Designing a minibinder against a response regulator receiver

The target was a response regulator receiver from Hylemonella gracilis. Its site was a largely hydrophobic surface formed by the N-terminal segment, neighbouring strands and adjoining loops.

Target sequence: MFEMLEWVIVIEFDPLVRALLVEWLEEIRPGVLSFDGRQVLPAVGASLVVVDLGNDRRQGADNIRRLRTLYPGVPLLGLSTQAREGIAAGGEAARRLGVDMLLPKPCERELLLQAARTLMAVT

Starting binder, three helices in 92 residues: SFVEEIYHGLQSVMKAIIKAYAEAKDDEDAEEAEIKIIKMFIKVLKIFAEGLEEEIERAEDEEEKKEAKELLKAIKKQIKRTEKRLSILESQ

Modelled complex:
């Protein structure tokens, strides 16, 4: 099965973290695009968006609203320093922020990949 | 397989197109950027489809030929979908 023009999109401000996330996600999918959050995002097809919510909750919420408009129906995986390890990733905190799943930063590789696989499998 | 290499090459070229537009411009208009990207995608998809048709004619391995035809079908389907998207955007 060949998927065309559906990308995994990574939005992360820190270039080292961004590169690491891309490296990890490319183990699942070769079509990974990354942005630093300052660029105008093109309206391309996406199967998942991994977004760093940053340190500012209001700016994070604004970014989520923009992403929902640009990528309607696409799963959003949020990364936040305010998320705690051991808390249910798809719980009330994720729903309040408007993401489908919320993971802590720093994020462990296996946790990220498990979340990404889960979100992309749910369609 | 050579089919998977072609598929990854296609993905890589499309990724490069998106990155080039993102790097070269402070984009003032997201719709204009989408139209330019989509036009480039259509050109690339057609080039890969033509190249794949040539490889299918050369292929002697039936499993590789079958896989190549599956990719070609996917590319042709994407061309139709993308041309339809372009028509909608240009009519706005």
């Amino acid at each position: 099965m060949f998927e065309m023009l559906e990308w995994v999109i990574v939005i992360e401000f820190d270039p080292l973290v961004r590169a690491l996330l891309v490296e990890w996600l490319e183990e699942i999918r070769p079509g990974v695009l990354s942005f630093d959050g300052r660029q105008v995002l093109p309206a391309v097809g996406a199967s998942l968006v991994v977004v760093d919510l940053g340190n500012d909750r209001r700016q994070g919420a604004d970014n989520i609203r923009r992403l929902r408009t640009l990528y309607p129906g696409v799963p959003l995986l949020g990364l936040s320093t305010q998320a705690r390890e051991g808390i249910a990733a798809g719980g009330e905190a994720a729903r309040r922020l408007g993401v489908d799943m919320l993971l802590p930063k720093p994020c462990e590789r296996e946790l990220l990949l498990q979340a990404a696989r889960t979100l992309m499998a749910v369609t | 397989s050579f089919v998977e290499e072609i598929y990854h090459g296609l993905q890589s070229v499309m990724k490069a197109i998106i990155k080039a537009y993102a790097e070269a411009k402070d984009d003032e208009d997201a719709e204009e950027a989408e139209i330019k990207i989509i036009k480039m995608f259509i050109k690339v998809l057609k080039i890969f489809a033509e190249g794949l048709e040539e490889e299918i004619e050369r292929a002697e391995d039936e499993e590789e030929k079958k896989e190549a035809k599956e990719l070609l079908k996917a590319i042709k389907k994407q061309i139709k979908r993308t041309e339809k998207r372009l028509s909608i955007l240009e009519s706005q």

All structures were computed, and so was each verdict on whether a mutation strengthened, weakened or preserved binding; nothing was measured. Below, target residues are labelled as such, and all others belong to the binder.

At the start, helix 1 made most of the contacts. Each mutant was built on the best design so far and compared with it, and its mutations were kept only where stated.

1. Lys15→Phe/Asp27→Trp/Glu34→Gln came out behind in the prediction. On helix 1, Lys15 had rested against target Trp7 and Leu33, formed a salt bridge with target Glu26 and hydrogen-bonded to the backbone of target Val32. Phenylalanine could supply neither polar bond, a plausible cost, but the mutant could not be placed reliably and no mutation was isolated.

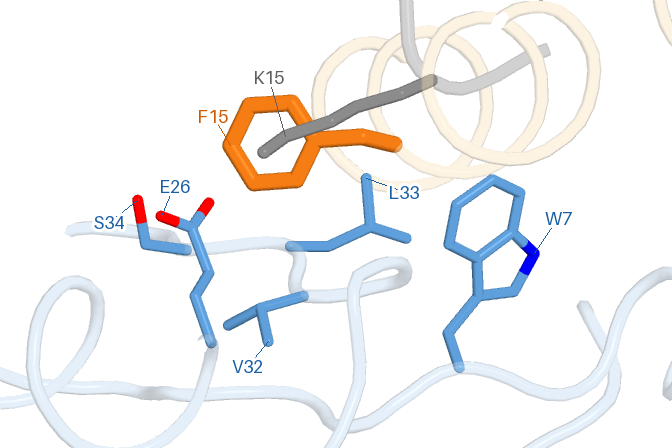
Lys15→Phe overlaid on the earlier pose near target Trp7, Glu26 and Leu33, with the old side chain gray, the new one orange and target residues blue. Here and below, any dashes link polar atoms that lie close in one sampled model; a bond that most other predictions lack is treated as absent in the text.

2. With Tyr7→Trp/Ile75→Val, computed binding went down. Tyr7 on helix 1 had lain along target Phe2, Glu3 and Met4, and Ile75 on helix 3 had touched that same methionine. A larger ring and a shorter aliphatic chain may have fitted this segment poorly, though no dependable pose emerged.

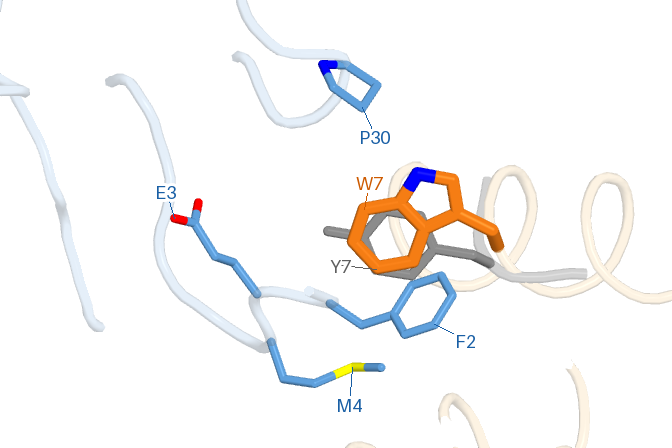
Tyr7→Trp overlaid on the earlier pose, beside target Phe2, Glu3, Met4 and Pro30.

3. Tyr7→Thr/Lys19→Thr was disfavored by the calculation. Tyr7 and Lys19, both on helix 1, had hydrogen-bonded to the backbone of target Glu3 and Ser34, respectively. Threonine, short and a poor helix former, probably offered less surface and reach, but the new binding geometry was uncertain.

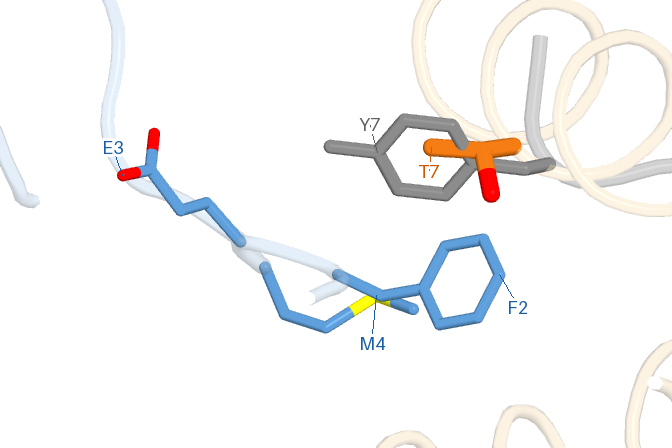
Tyr7→Thr superimposed on the earlier pose, with target Phe2, Glu3 and Met4.

4. The predicted effect of Met14→Gln/Asp26→Thr/Phe41→Met was negative. Met14 on helix 1 had covered target Leu5 and Trp7, Phe41 on helix 2 had met target Leu5, and loop residue Asp26 had no steady partner. A polar amide may have suited this greasy patch badly; there was no trustworthy pose to check.

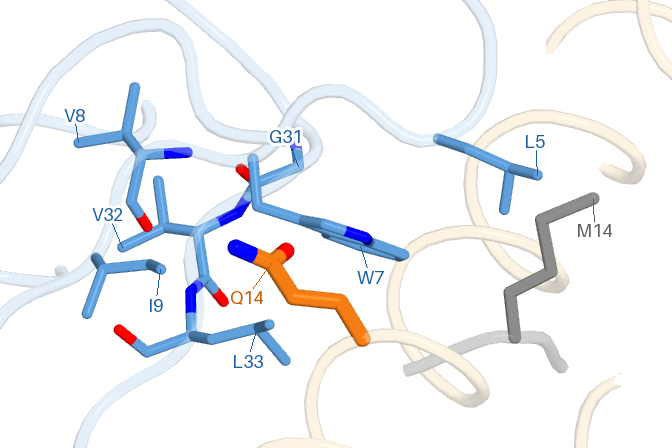
Met14→Gln superimposed on the earlier pose, near target Leu5, Trp7 and Leu33.

5. Lys15→Met/Glu34→Val/Phe41→Trp was expected to reduce affinity. It removed the charge facing target Glu26 and altered two helix 2 residues that had touched target Ala43 and Leu5. Losing the lysine was again a suspect, but this complex too was modelled without confidence.

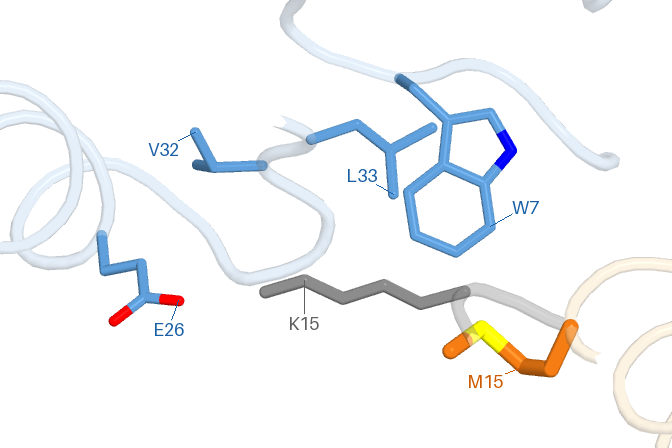
Lys15→Met with target Trp7, Glu26, Val32 and Leu33.

6. Gln78→Thr came out ahead in the prediction and was kept. On helix 3, threonine touched target Met4 and Leu5 just as glutamine had, while Tyr7 gained contact with target Pro30 and Lys15 bonded to that proline's backbone. The compact side chain may have let the binder settle more snugly.

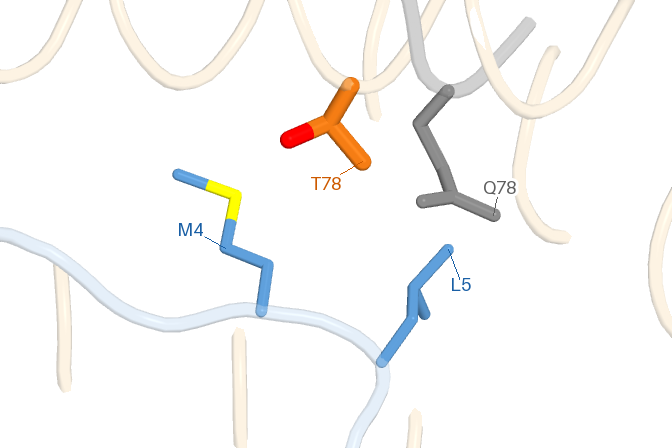
Gln78→Thr beside target Met4 and Leu5.

7. Tyr7→Phe lowered computed binding. The ring stayed against target Phe2 and touched target Met4, but left target Pro30 and lost the hydrogen bond to the backbone of target Glu3. Lys15 also lost its bond to target Pro30. In this setting, the hydroxyl apparently helped position helix 1.

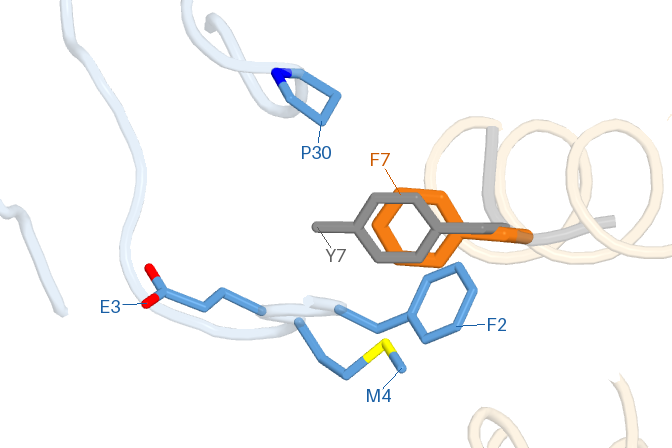
Tyr7→Phe among target Phe2, Glu3, Met4 and Pro30.

8. Tyr7→Phe/Gln11→Met/Phe41→Leu was favored by the calculation, and all three were carried forward. The binder shifted, bringing Phe7 against target Phe2, Leu5 and Pro30. Where Gln11 on helix 1 had touched target Pro30, methionine lay on target Leu5 and Trp7, while Leu41 only grazed target Val44. Hydrophobic repacking may have repaid the lost hydroxyl: a mutation unfavorable alone had become acceptable in company.

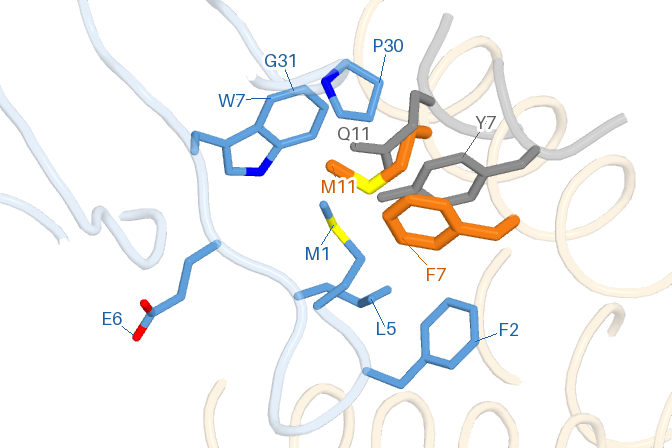
Tyr7→Phe/Gln11→Met near target Phe2, Leu5, Trp7 and Pro30.

9. Ala22→Arg/Arg81→Leu/Arg85→Phe fell far behind in the prediction. Ala22 on helix 1 had sat against target Phe35, where arginine may have been too bulky. On helix 3, Arg81 had paired with target Glu6 and Arg85 had touched target Ala43. With no reliable pose, the cause stayed unresolved.

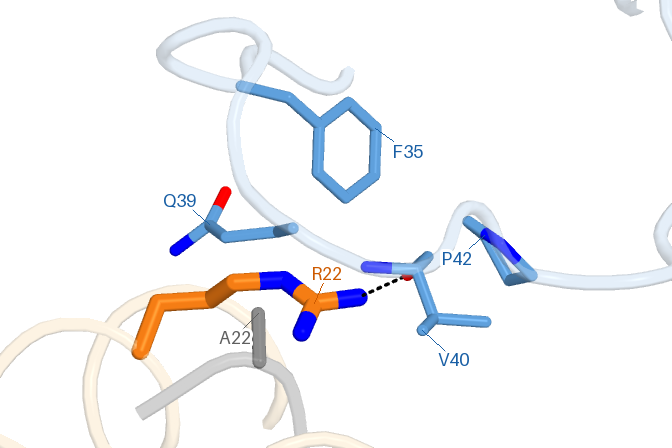
Ala22→Arg with target Phe35, Gln39, Val40 and Pro42.

10. Arg81→Ser left computed binding about the same and was not adopted. Serine merely brushed target Met4, giving up the salt bridge to target Glu6 and the hydrogen bond to the backbone of target Leu5. Those bonds seemingly contributed little overall, as often happens when water competes for polar groups.

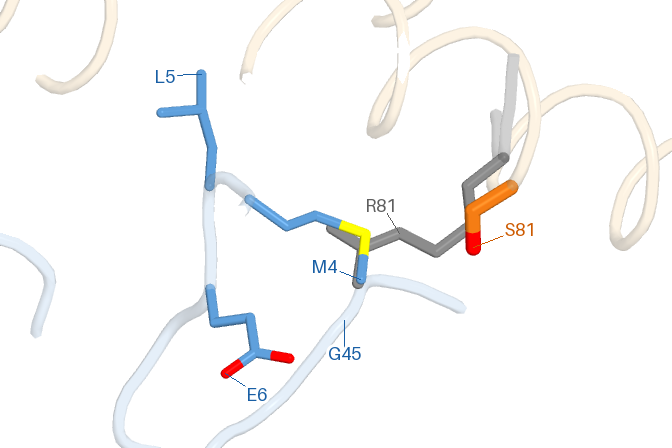
Arg81→Ser beside target Met4, Leu5 and Glu6.

11. For Met11→Leu/Arg81→Glu/Arg85→Tyr, the predicted effect was strongly negative. Leu11 retained target Trp7, but positions 10, 11 and 78 all lost interactions with target Leu5. Glu81 had no steady partner, and Tyr85 scarcely reached target Ala43. Since serine had been tolerated at 81, repulsion from target Glu6 or looser packing seemed likelier causes than the missing salt bridge.

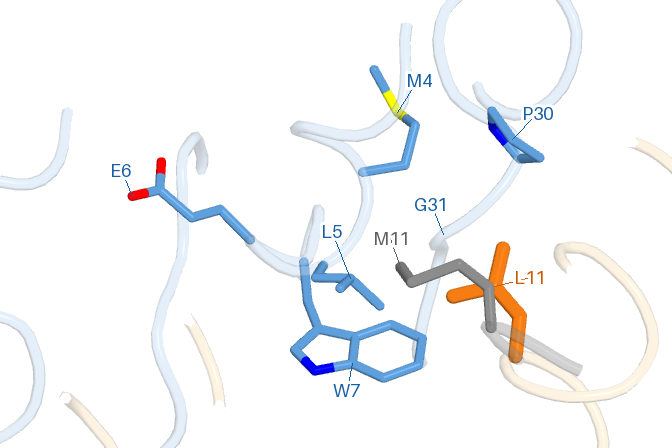
Met11→Leu near target Leu5, Trp7, Pro30 and Gly31.

12. Glu34→Gln sent computed binding up sharply and was kept. This helix 2 residue moved its hydrogen bond from the backbone of target Ala43 to that of target Leu41. Ala22 left target Phe35 and formed a backbone-to-backbone bond with target Val40, which Ala33 now touched. Unlike a carboxylate, an amide can donate a hydrogen bond, which probably suited this loop. In mutant 1, the accompanying mutations or the earlier background may have hidden the benefit.

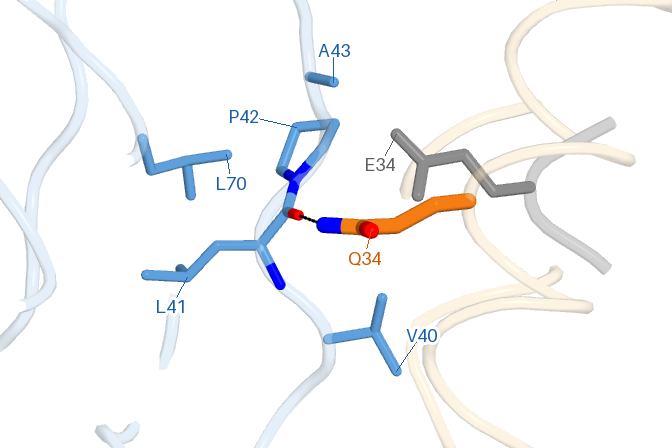
Glu34→Gln with target Val40, Leu41, Pro42 and Ala43.

13. Ile38→Tyr was heavily disfavored by the calculation. On helix 2, tyrosine preserved the contact with target Ala43 and added a bond to its backbone, yet Ala22 lost its bond to target Val40 and Arg85 its packing against target Val44. The large ring may have displaced the loop.

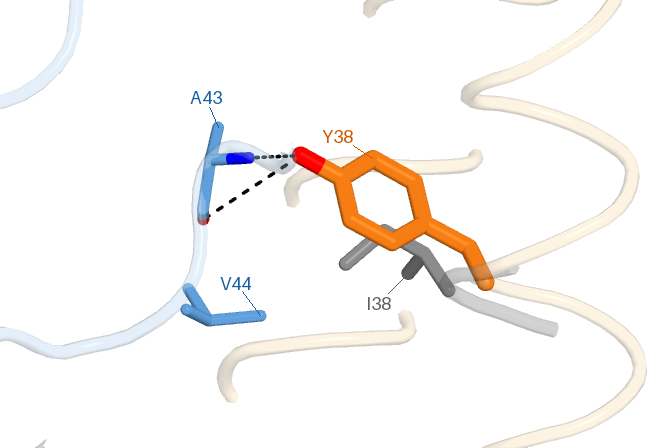
Ile38→Tyr beside target Ala43 and Val44.

14. Lys19→Leu/Ile38→Tyr/Leu89→Tyr was expected to reduce affinity greatly. Position 19 traded its bond to target Ser34 for contact with target Phe35, Tyr89 on helix 3 found no steady partner, and Ala33 parted from target Val40. Tyr38 engaged target Ala43 as in mutant 13 and could have accounted for much of the loss.

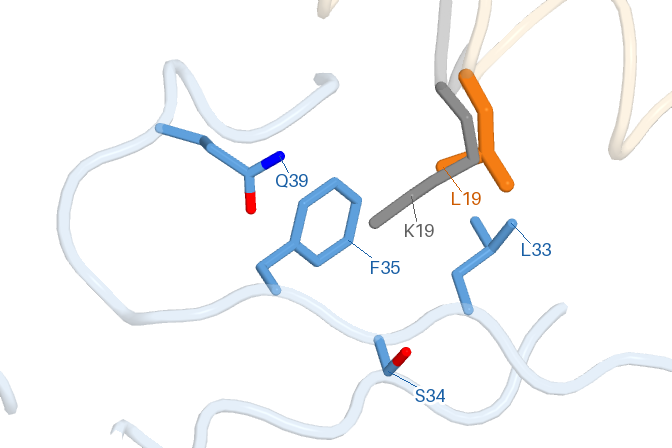
Lys19→Leu near target Leu33, Ser34, Phe35 and Gln39.

15. The predicted effect of Ala30→Glu/Glu70→Ser was positive, and both were retained. On helix 2, Glu30 rested on target Val40, which alanine had hardly reached. On helix 3, Ser70 bonded to the backbone of target Phe2, a residue glutamate had simply leaned against. Arg85 switched its bond from the backbone of target Val44 to that of target Leu70. Either mutation could have supplied the gain.

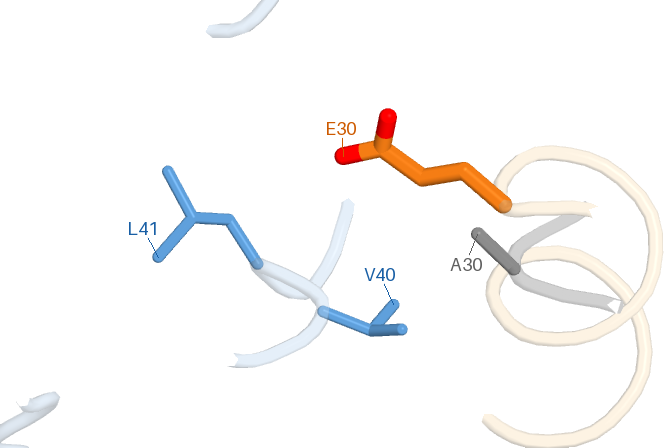
Ala30→Glu with target Val40 and Leu41.

16. With Lys15→Gln/Leu41→Phe, computed binding dropped steeply. Gln15 held on to target Leu33 and bonded to the backbone of target Ser34, but lost target Trp7, Glu26 and Val32. Lys19 and Glu23 lost their bonds to target Ser34 and Gln39, while Phe41 met target Val44. Disruption of the polar contacts along helix 1 was a likely cause, although the lysine was never changed alone.

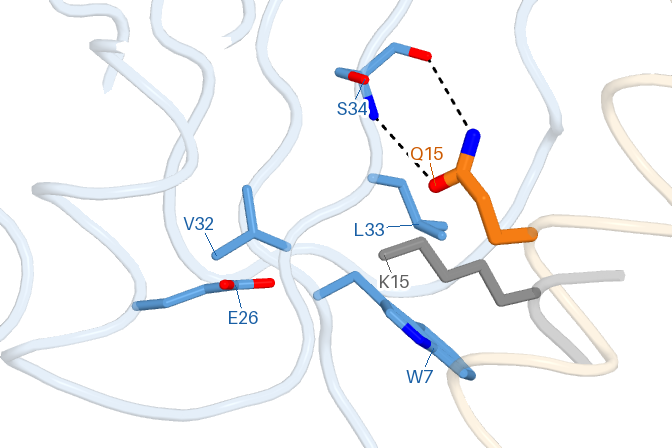
Lys15→Gln among target Trp7, Glu26, Val32, Leu33 and Ser34.

17. Tyr21→Phe came out behind in the prediction. Tyrosine on helix 1 had made no lasting contact, whereas phenylalanine touched target Val40. Ile18 and Gln34 gained contacts too, but target Val40 lost its backbone bond with Ala22 and its packing with Ala33. The new interactions apparently displaced more valuable ones.

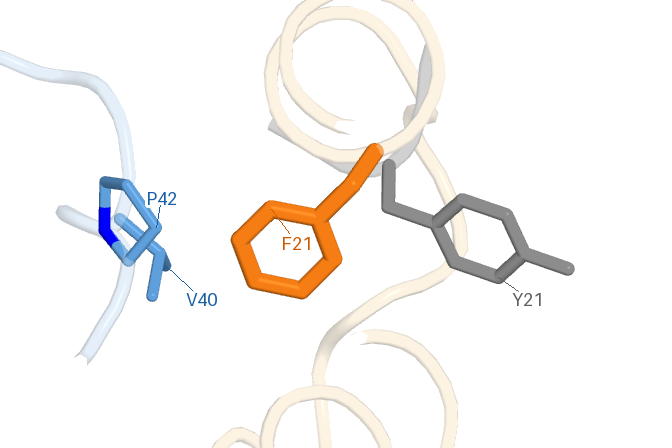
Tyr21→Phe beside target Val40 and Pro42.

The best design overall was mutant 15, carrying Tyr7→Phe/Gln11→Met/Ala30→Glu/Glu34→Gln/Phe41→Leu/Glu70→Ser/Gln78→Thr. It came out far ahead of the start in the prediction, with a confidently modelled interface.

Final sequence: SFVEEIFHGLMSVMKAIIKAYAEAKDDEDEEEAQIKIIKMLIKVLKIFAEGLEEEIERAEDEEEKKEAKSLLKAIKKTIKRTEKRLSILESQ

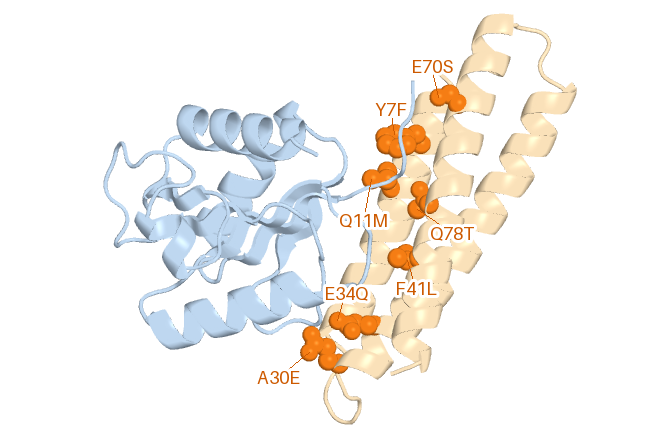
The whole final complex, with the target pale blue, the binder pale orange and side chains that differ from the start as orange spheres.

The predictions favored a hydrophobic face on helix 1, with Phe7, Leu10, Met11, Met14 and Ile18 covering target Phe2, Leu5, Trp7, Leu33 and Phe35; Phe7 was accepted only alongside Met11 and Leu41. Beside that face, they favored lysine at 15 to pair with target Glu26, and every mutant replacing Lys15 or Lys19 fell behind, always with other mutations present. On helix 3, the preferred design used small hydroxyl side chains, Thr78 and Ser70, to reach the target's N-terminal backbone.

At the target loop from Val40 to Ala43, the calculations most clearly favored a neutral amide at binder position 34, with small alanines at 22 and 33 and Glu30 lying against target Val40. They argued against tyrosine at 38, phenylalanine at 21 and, less certainly, bulk at 22 or negative charge at 81. Extra contacts brought no predicted benefit when they disturbed the fit around target Val40.